The binder, a nanobody, covered a patch of the DUF3363 domain-containing protein from Alphaproteobacteria where a helix lay beside strands and loops, mixing hydrophobic side chains with charged, mostly basic ones. All structures and changes in binding were computed, and none was checked by measurement.

Target sequence: MLKKLERQEVSKVADKLSEKLGKQYIPTATGDSINGTYTKPIELASGRYAIIEQSKEFNLVPWRSVLERSRNQLVTGKVGGSGISWQIGKRRGIGR

Starting nanobody: QVQLVESGGGLVQAGGSLRLSCAASGLTFSRYIMAWFRRAPGKEREFVAAIDVDFGLTYYADSVKGRFTISRDHAKNTVSLQMNSLRPEDTAVYYCAAKDFDRLGGFYSPSAYEYWGQGTRVTVSA

Predicted structure:
Amino acid sequence: MLKKLERQEVSKVADKLSEKLGKQYIPTATGDSINGTYTKPIELASGRYAIIEQSKEFNLVPWRSVLERSRNQLVTGKVGGSGISWQIGKRRGIGR
Amino acid sequence: QVQLVESGGGLVQAGGSLRLSCAASGLTFSRYIMAWFRRAPGKEREFVAAIDVDFGLTYYADSVKGRFTISRDHAKNTVSLQMNSLRPEDTAVYYCAAKDFDRLGGFYSPSAYEYWGQGTRVTVSA
């Protein structure tokens, strides 16, 4: 029951975010690679999520604390069966 | 130096309406989840409604869904709560609260909010 309600909430939020961002929501599936800019977290009733933006698309994924070092930077992740494996340690110095 | 100032409380008969306002200053408005909580006599603060200022996403306690509407005005840094079909059990002091989007904790929980207003009293007579 909670997972079904969580999916319903994420879908509704994704619609609103799509309108605000002018970008298409792309849901994630096991085996997908995620490449984009982690722009900000967002609090939903079902929990905290991270917004990962590409030029015309975005993903909405469960938030992890490891992402905070990469705020407004490119992140790369691989969607597995138990979550997303983030590749954070490969980064050029601190920049804007 | 952050200040949240509520207004709009008062006495109203059951079935009536009130509109509360919260003026926020000293913060970057778009970084915040703004919320209304209420405290009835002898009770703990309870969640009423919240809005993510940037995206306009809204959330309501089940007890107020369909009767209360939260909204924000970016130009005035103001959050409002339109309260319709008021009932005696809505009688409480209503508090405006602010939570930065970086702050951990769910928006239902008072402990997640770092800034609070002084409150405005709403009394709904039978």

Residues were numbered sequentially along each chain, not by an antibody scheme. Each mutant was built on the running best and compared with it.

The first mutant combined G56L in CDR2 with K99R in CDR3. G56 had grazed target K16, and K99 had sat near the like-charged target R48. Predicted binding was far weaker, and the complex could not be modelled reliably. Leucine may have crowded the loop, while arginine kept the positive charge, but their effects were not separated.

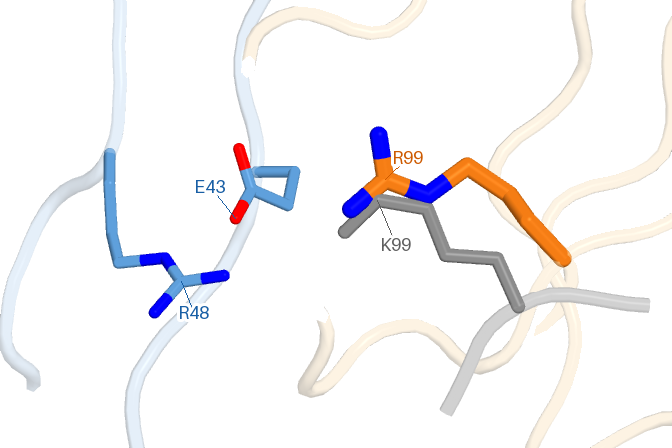
K99R near target E43 and R48, with the old side chain gray, the new one orange and target residues blue. Dashes in these pictures mark polar contacts in a single prediction; the description keeps to bonds found in a majority of the models.

D102I and Y108V changed CDR3. D102 had formed a salt bridge with target R71 while lying near the acidic target E68, and Y108 had brushed target A45. The pair was far inferior by the score. With no dependable placement of the nanobody, neither mutation could be singled out.

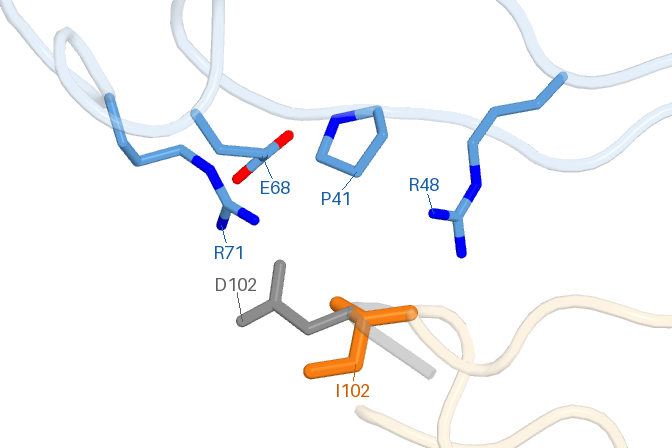
D102I with target P41, R48, E68 and R71.

R103D reversed the charge of a CDR3 residue that made a backbone hydrogen bond to target R48. Predicted binding was stronger, and this mutant became the running best. The hydrogen bond remained, so direct contacts did not explain the gain. An acidic side chain may have suited the largely basic surface at longer range.

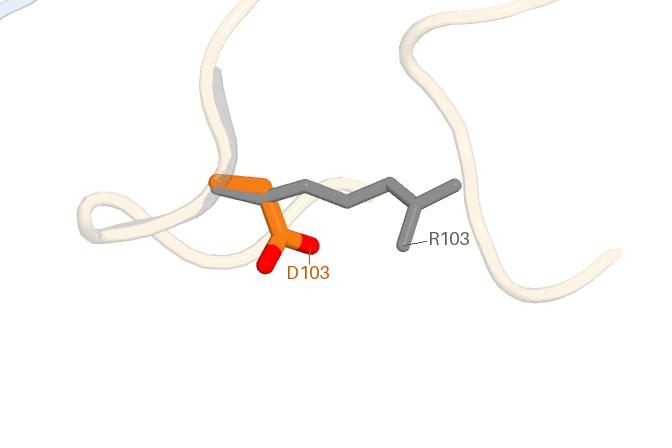
R103D, with no target residue close enough to be drawn.

I33K replaced a CDR1 isoleucine that had rested against target E43 in the starting design. The mutant proved far inferior by the score and had no well-defined binding mode. Although lysine can pair with glutamate, here it may have been too confined to stay well solvated.

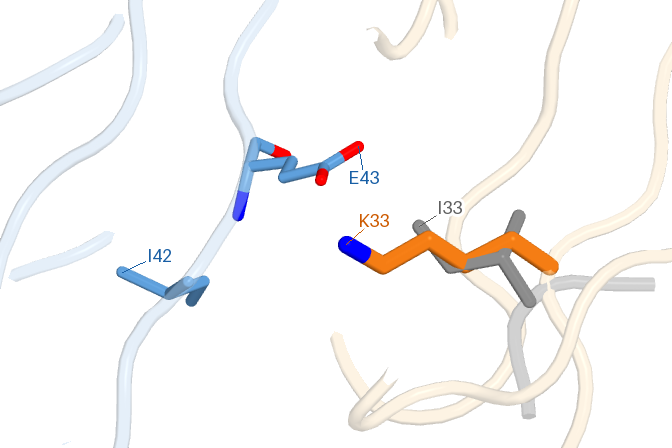
I33K beside target I42 and E43.

F101V shrank a CDR3 residue that lay against target K40 and P41 and made a backbone hydrogen bond to target R48. Predicted binding became much weaker, leaving the new contacts uncertain. Valine probably could not cover the proline ring and lysine stem as phenylalanine had.

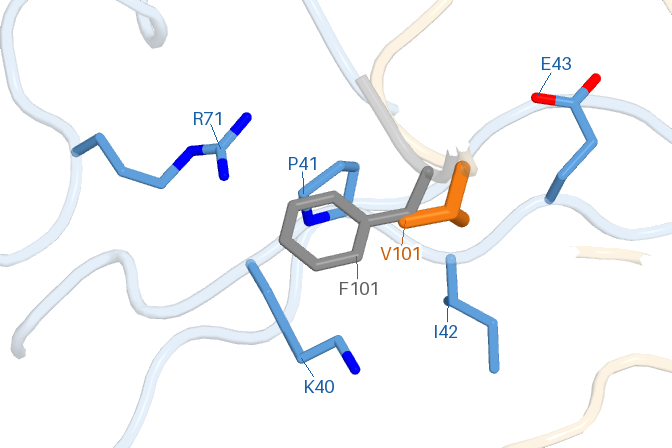
F101V with target K40, P41, I42, E43 and R71.

Y59W enlarged the CDR2 aromatic residue that touched target A45. By the score, it was greatly inferior. No trustworthy complex emerged, perhaps because the wider indole did not fit where tyrosine had.

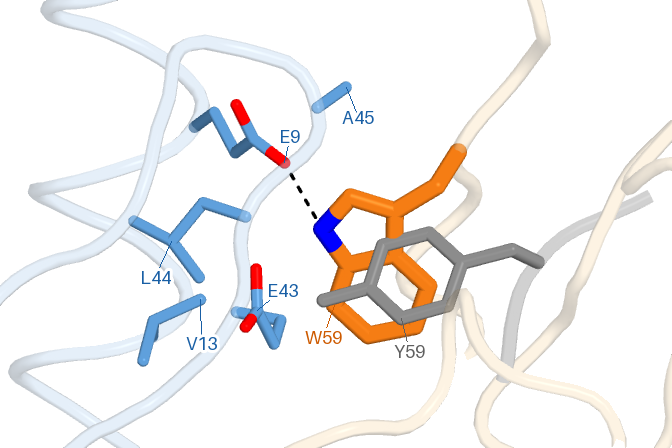
Y59W near target E43, L44 and A45.

L104I and G106P came together in CDR3, where L104 had leaned on target R48 and W63 and G106 had skimmed target E43. The mutant was superior by the score, and both mutations joined R103D in the running best. I104 and P106 kept the same partners, while binder F55 regained its starting contact with target L21 and binder F107 lost one with target E43. Proline and a β-branched side chain may have stiffened the loop, though neither was tested alone.

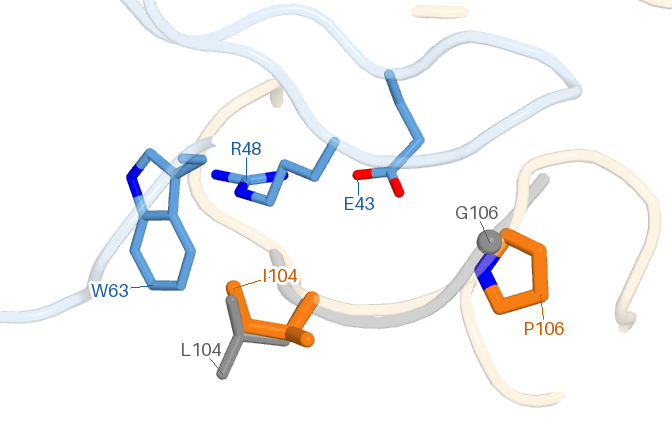
L104I and G106P with target E43, R48 and W63.

D102E lengthened the acid between target R71 and E68, and F107L removed a CDR3 ring resting on target L44 and A45. Together they gave far weaker predicted binding, with the interface unresolved. More repulsion from target E68 and less aromatic packing were both plausible causes.

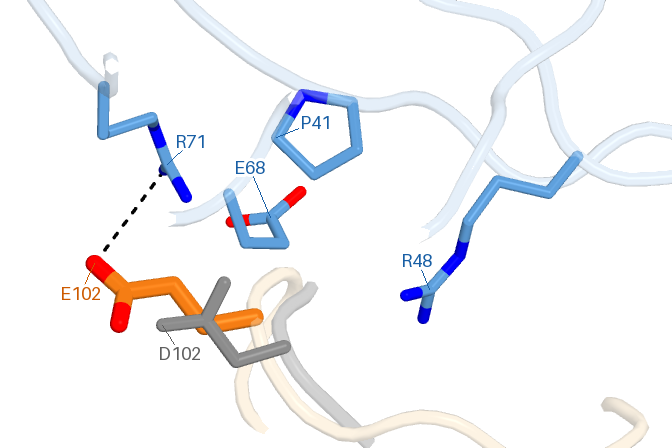
D102E among target P41, R48, E68 and R71.

G56D put an acid at the CDR2 glycine that lightly touched target K16. Predicted binding was much weaker, and the nanobody found no convincing position. Taken with the earlier mutant containing G56L, this suggested that the loop needed glycine's small size or backbone freedom more than a charge partner for the lysine.

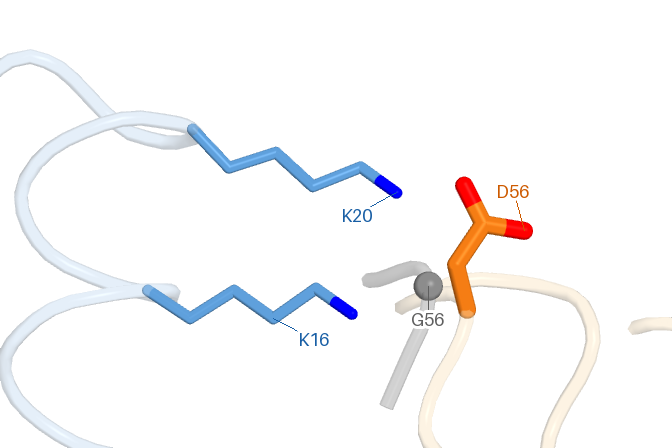
G56D beside target K16 and K20.

F55S was paired with K99F. In CDR2, F55 had nestled among target L17, K20, L21, K40, I42 and I51, while K99 by then formed a salt bridge with target E43, still near target R48. The result was far inferior by the score and yielded no reliable structure. Serine probably left the hydrophobic pocket between helix and strands empty, although losing the salt bridge could also have mattered.

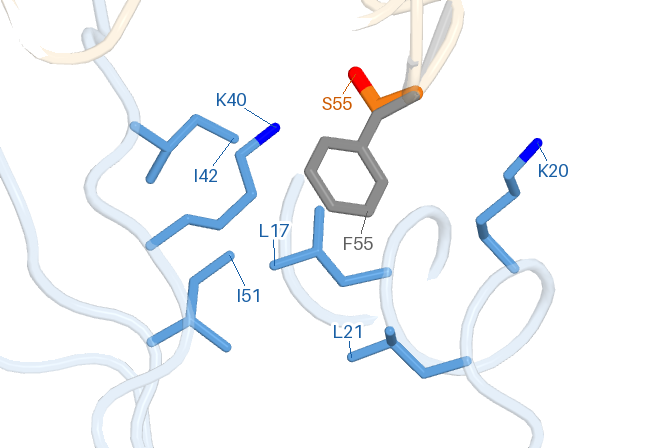
F55S laid onto the earlier design's pose, with target L17, K20, L21, K40, I42 and I51.

I104V trimmed the side chain lying against target R48 and W63. Predicted binding was essentially unchanged, and the running best kept isoleucine. Valine reached both partners, suggesting that the extra carbon contributed little.

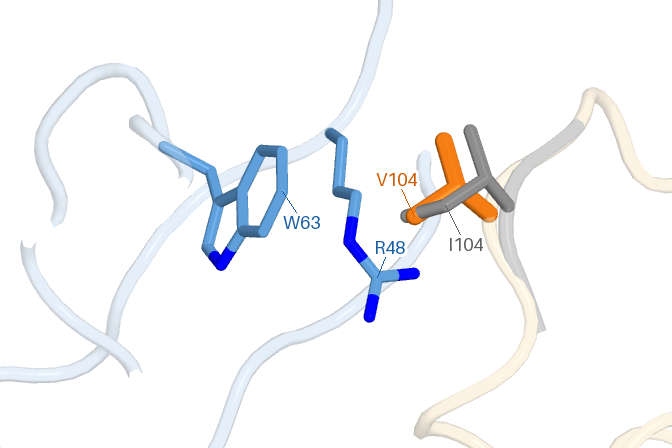
I104V against target R48 and W63.

F101D swapped the ring on target K40 and P41 for an acid, at a position with a backbone hydrogen bond to target R48. This mutant was much inferior by the score, and its contacts could not be established. As with valine, lost nonpolar surface was the likely cause, and the nearby positive charges apparently did not compensate.

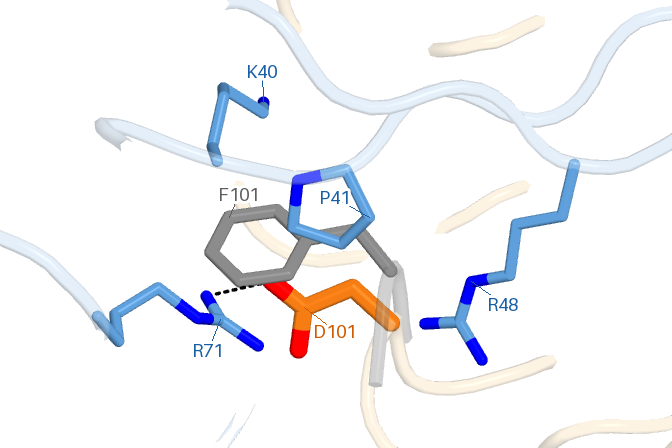
F101D with target K40, P41, R48 and R71.

P106Y replaced the CDR3 proline that only just reached target E43. Far weaker predicted binding followed, without a credible bound arrangement. Since glycine and proline had both been accommodated, tyrosine was probably too bulky for this part of the loop.

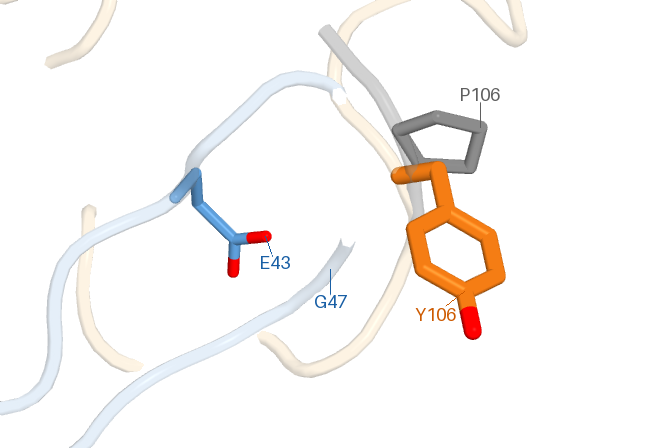
P106Y near target E43 and G47.

F55I and F101L made two aromatic residues aliphatic, the first in the pocket around target L17 and I42, the second on target K40 and P41. Predicted binding was far weaker. I55 touched only target K20, and L101 lost target K40 while keeping target P41 and the backbone hydrogen bond to target R48. Gains elsewhere, including a salt bridge from binder D52 to target K40, apparently could not offset the thinner packing.

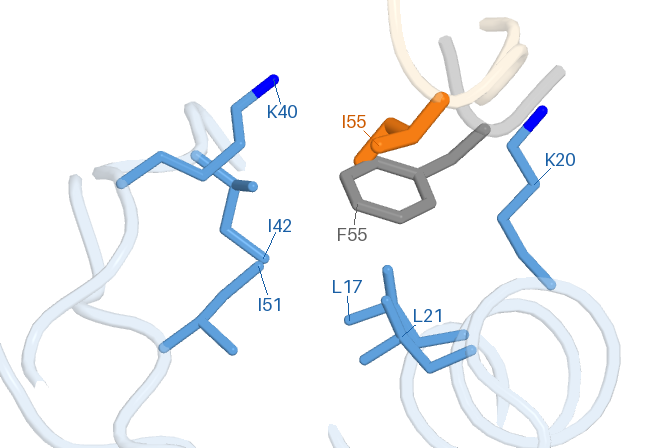
F55I with target L17, K20, L21, K40, I42 and I51.

I33Y, D102W and G105R were introduced together. I33 and G105 had been in marginal contact with target E43, and D102 had paired with target R71 close to target E68. Predicted binding was stronger, and all three entered the running best. W102 spread across target Y38, T39, K40, P41 and R71, with a backbone hydrogen bond to the last. Y33 only brushed target I42 and E43, as R105 did target R48.

Elsewhere, binder D52 gained a salt bridge with target K40, and binder Y59 moved from target A45 to E43, hydrogen bonding to its backbone. Binder K99 lost both its salt bridge with target E43 and its proximity to target R48. The broad indole contact and relief of charge repulsion may have outweighed the lost salt bridges, but no mutant isolated any of the three mutations.

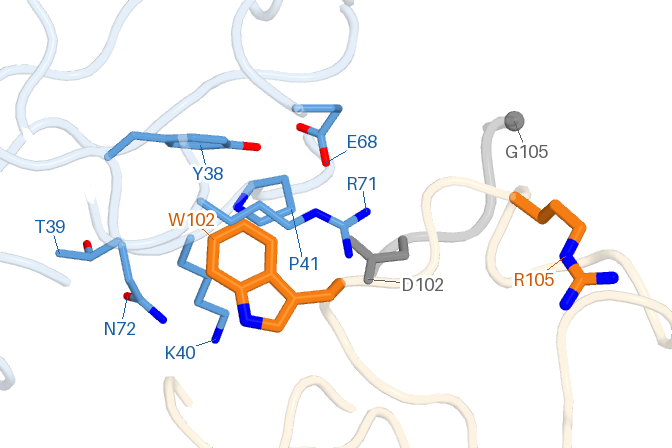
D102W and G105R with target Y38, T39, K40, P41, E68 and R71.

L57E and I104Y altered two aliphatic contacts. L57 in CDR2 had rested on target I42, and I104 now met target W63 and E68, with a backbone hydrogen bond to target R48. The mutant was far inferior by the score and could not be placed with any certainty. A charge against isoleucine, an oversized ring at position 104, or both may have been responsible.

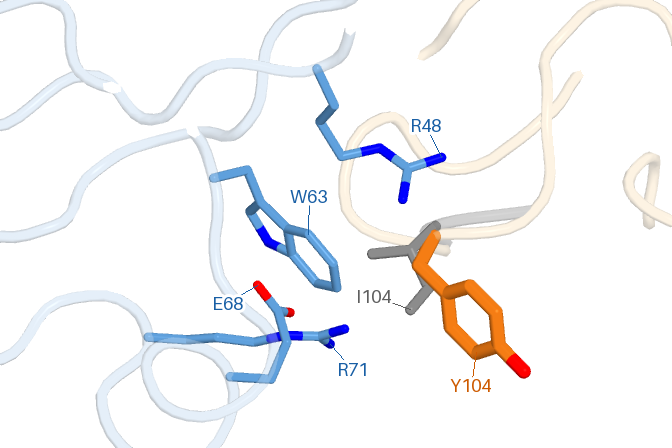
I104Y laid onto the earlier design's pose, with target R48, W63, E68 and R71.

D52T, D54K and L57T all fell in CDR2, where both aspartates had formed salt bridges with target K40 and the leucine had covered target I42. Predicted binding turned out much weaker, and the binding geometry was unclear. Replacing the acid pair with a net positive charge probably repelled target K40, and T57 may have packed less well than leucine.

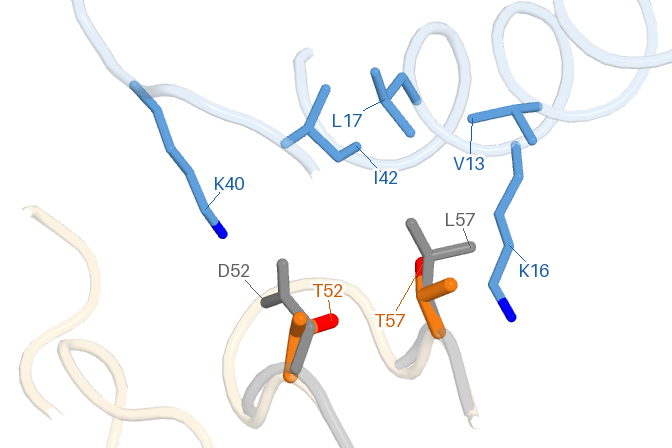
L57T and D52T laid onto the earlier design's pose, with target V13, K16, L17, K40 and I42.

F55L, F101V and I104G reduced the side chains in the target's hydrophobic pocket, on target K40 and P41, and on target W63 and E68, respectively. By the score, the combination was far inferior. L55 retained only target L17, K40 and I42, V101 kept only target K40, and G104 scarcely reached target R48. Binder Y33 gained a hydrogen bond to the target E43 backbone, and binder D54 gained a salt bridge and backbone hydrogen bond with target K20. Again, added polar contacts seemed a poor substitute for packing.

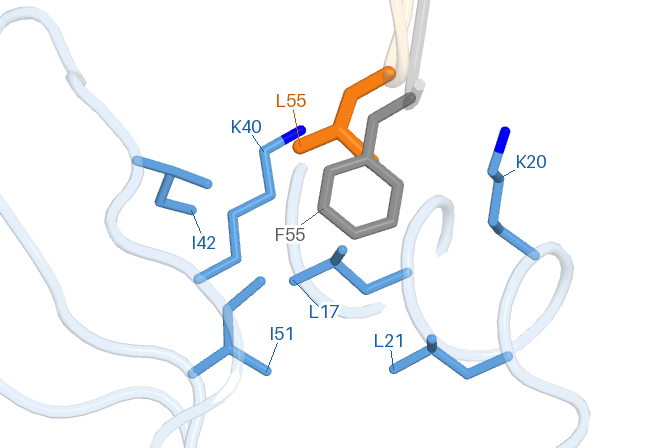
F55L with target L17, K20, L21, K40, I42 and I51.

The best design overall carried I33Y, D102W, R103D, L104I, G105R and G106P. Its predicted binding was far stronger than that of the start, and its interface was modelled with confidence.

Final nanobody: QVQLVESGGGLVQAGGSLRLSCAASGLTFSRYYMAWFRRAPGKEREFVAAIDVDFGLTYYADSVKGRFTISRDHAKNTVSLQMNSLRPEDTAVYYCAAKDFWDIRPFYSPSAYEYWGQGTRVTVSA

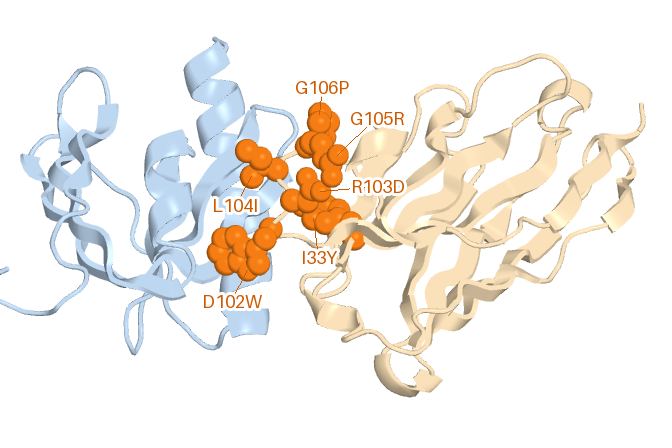
The whole final complex, with the target pale blue, the binder pale orange and side chains that differ from the start as orange spheres.

The predictions favored a binder built around aromatic side chains: F55 in the pocket lined by target L17, L21, I42 and I51, F101 on target K40 and P41, and W102 along target Y38 to P41 and R71. Around these, they favored a medium aliphatic residue at binder position 104 against target W63, leucine at 57 on target I42, and Y59 and F107 on target E43. The preferred design had acids at 52 and 54 for target K40, and aspartate rather than arginine at 103.

Single mutations argued against valine or aspartate at binder position 101, aspartate in place of G56, lysine at 33, tryptophan at 59 and tyrosine at 106. Shrinking F55, making L57 polar and removing the CDR2 acids were also disfavored, although that evidence came only from combined mutations.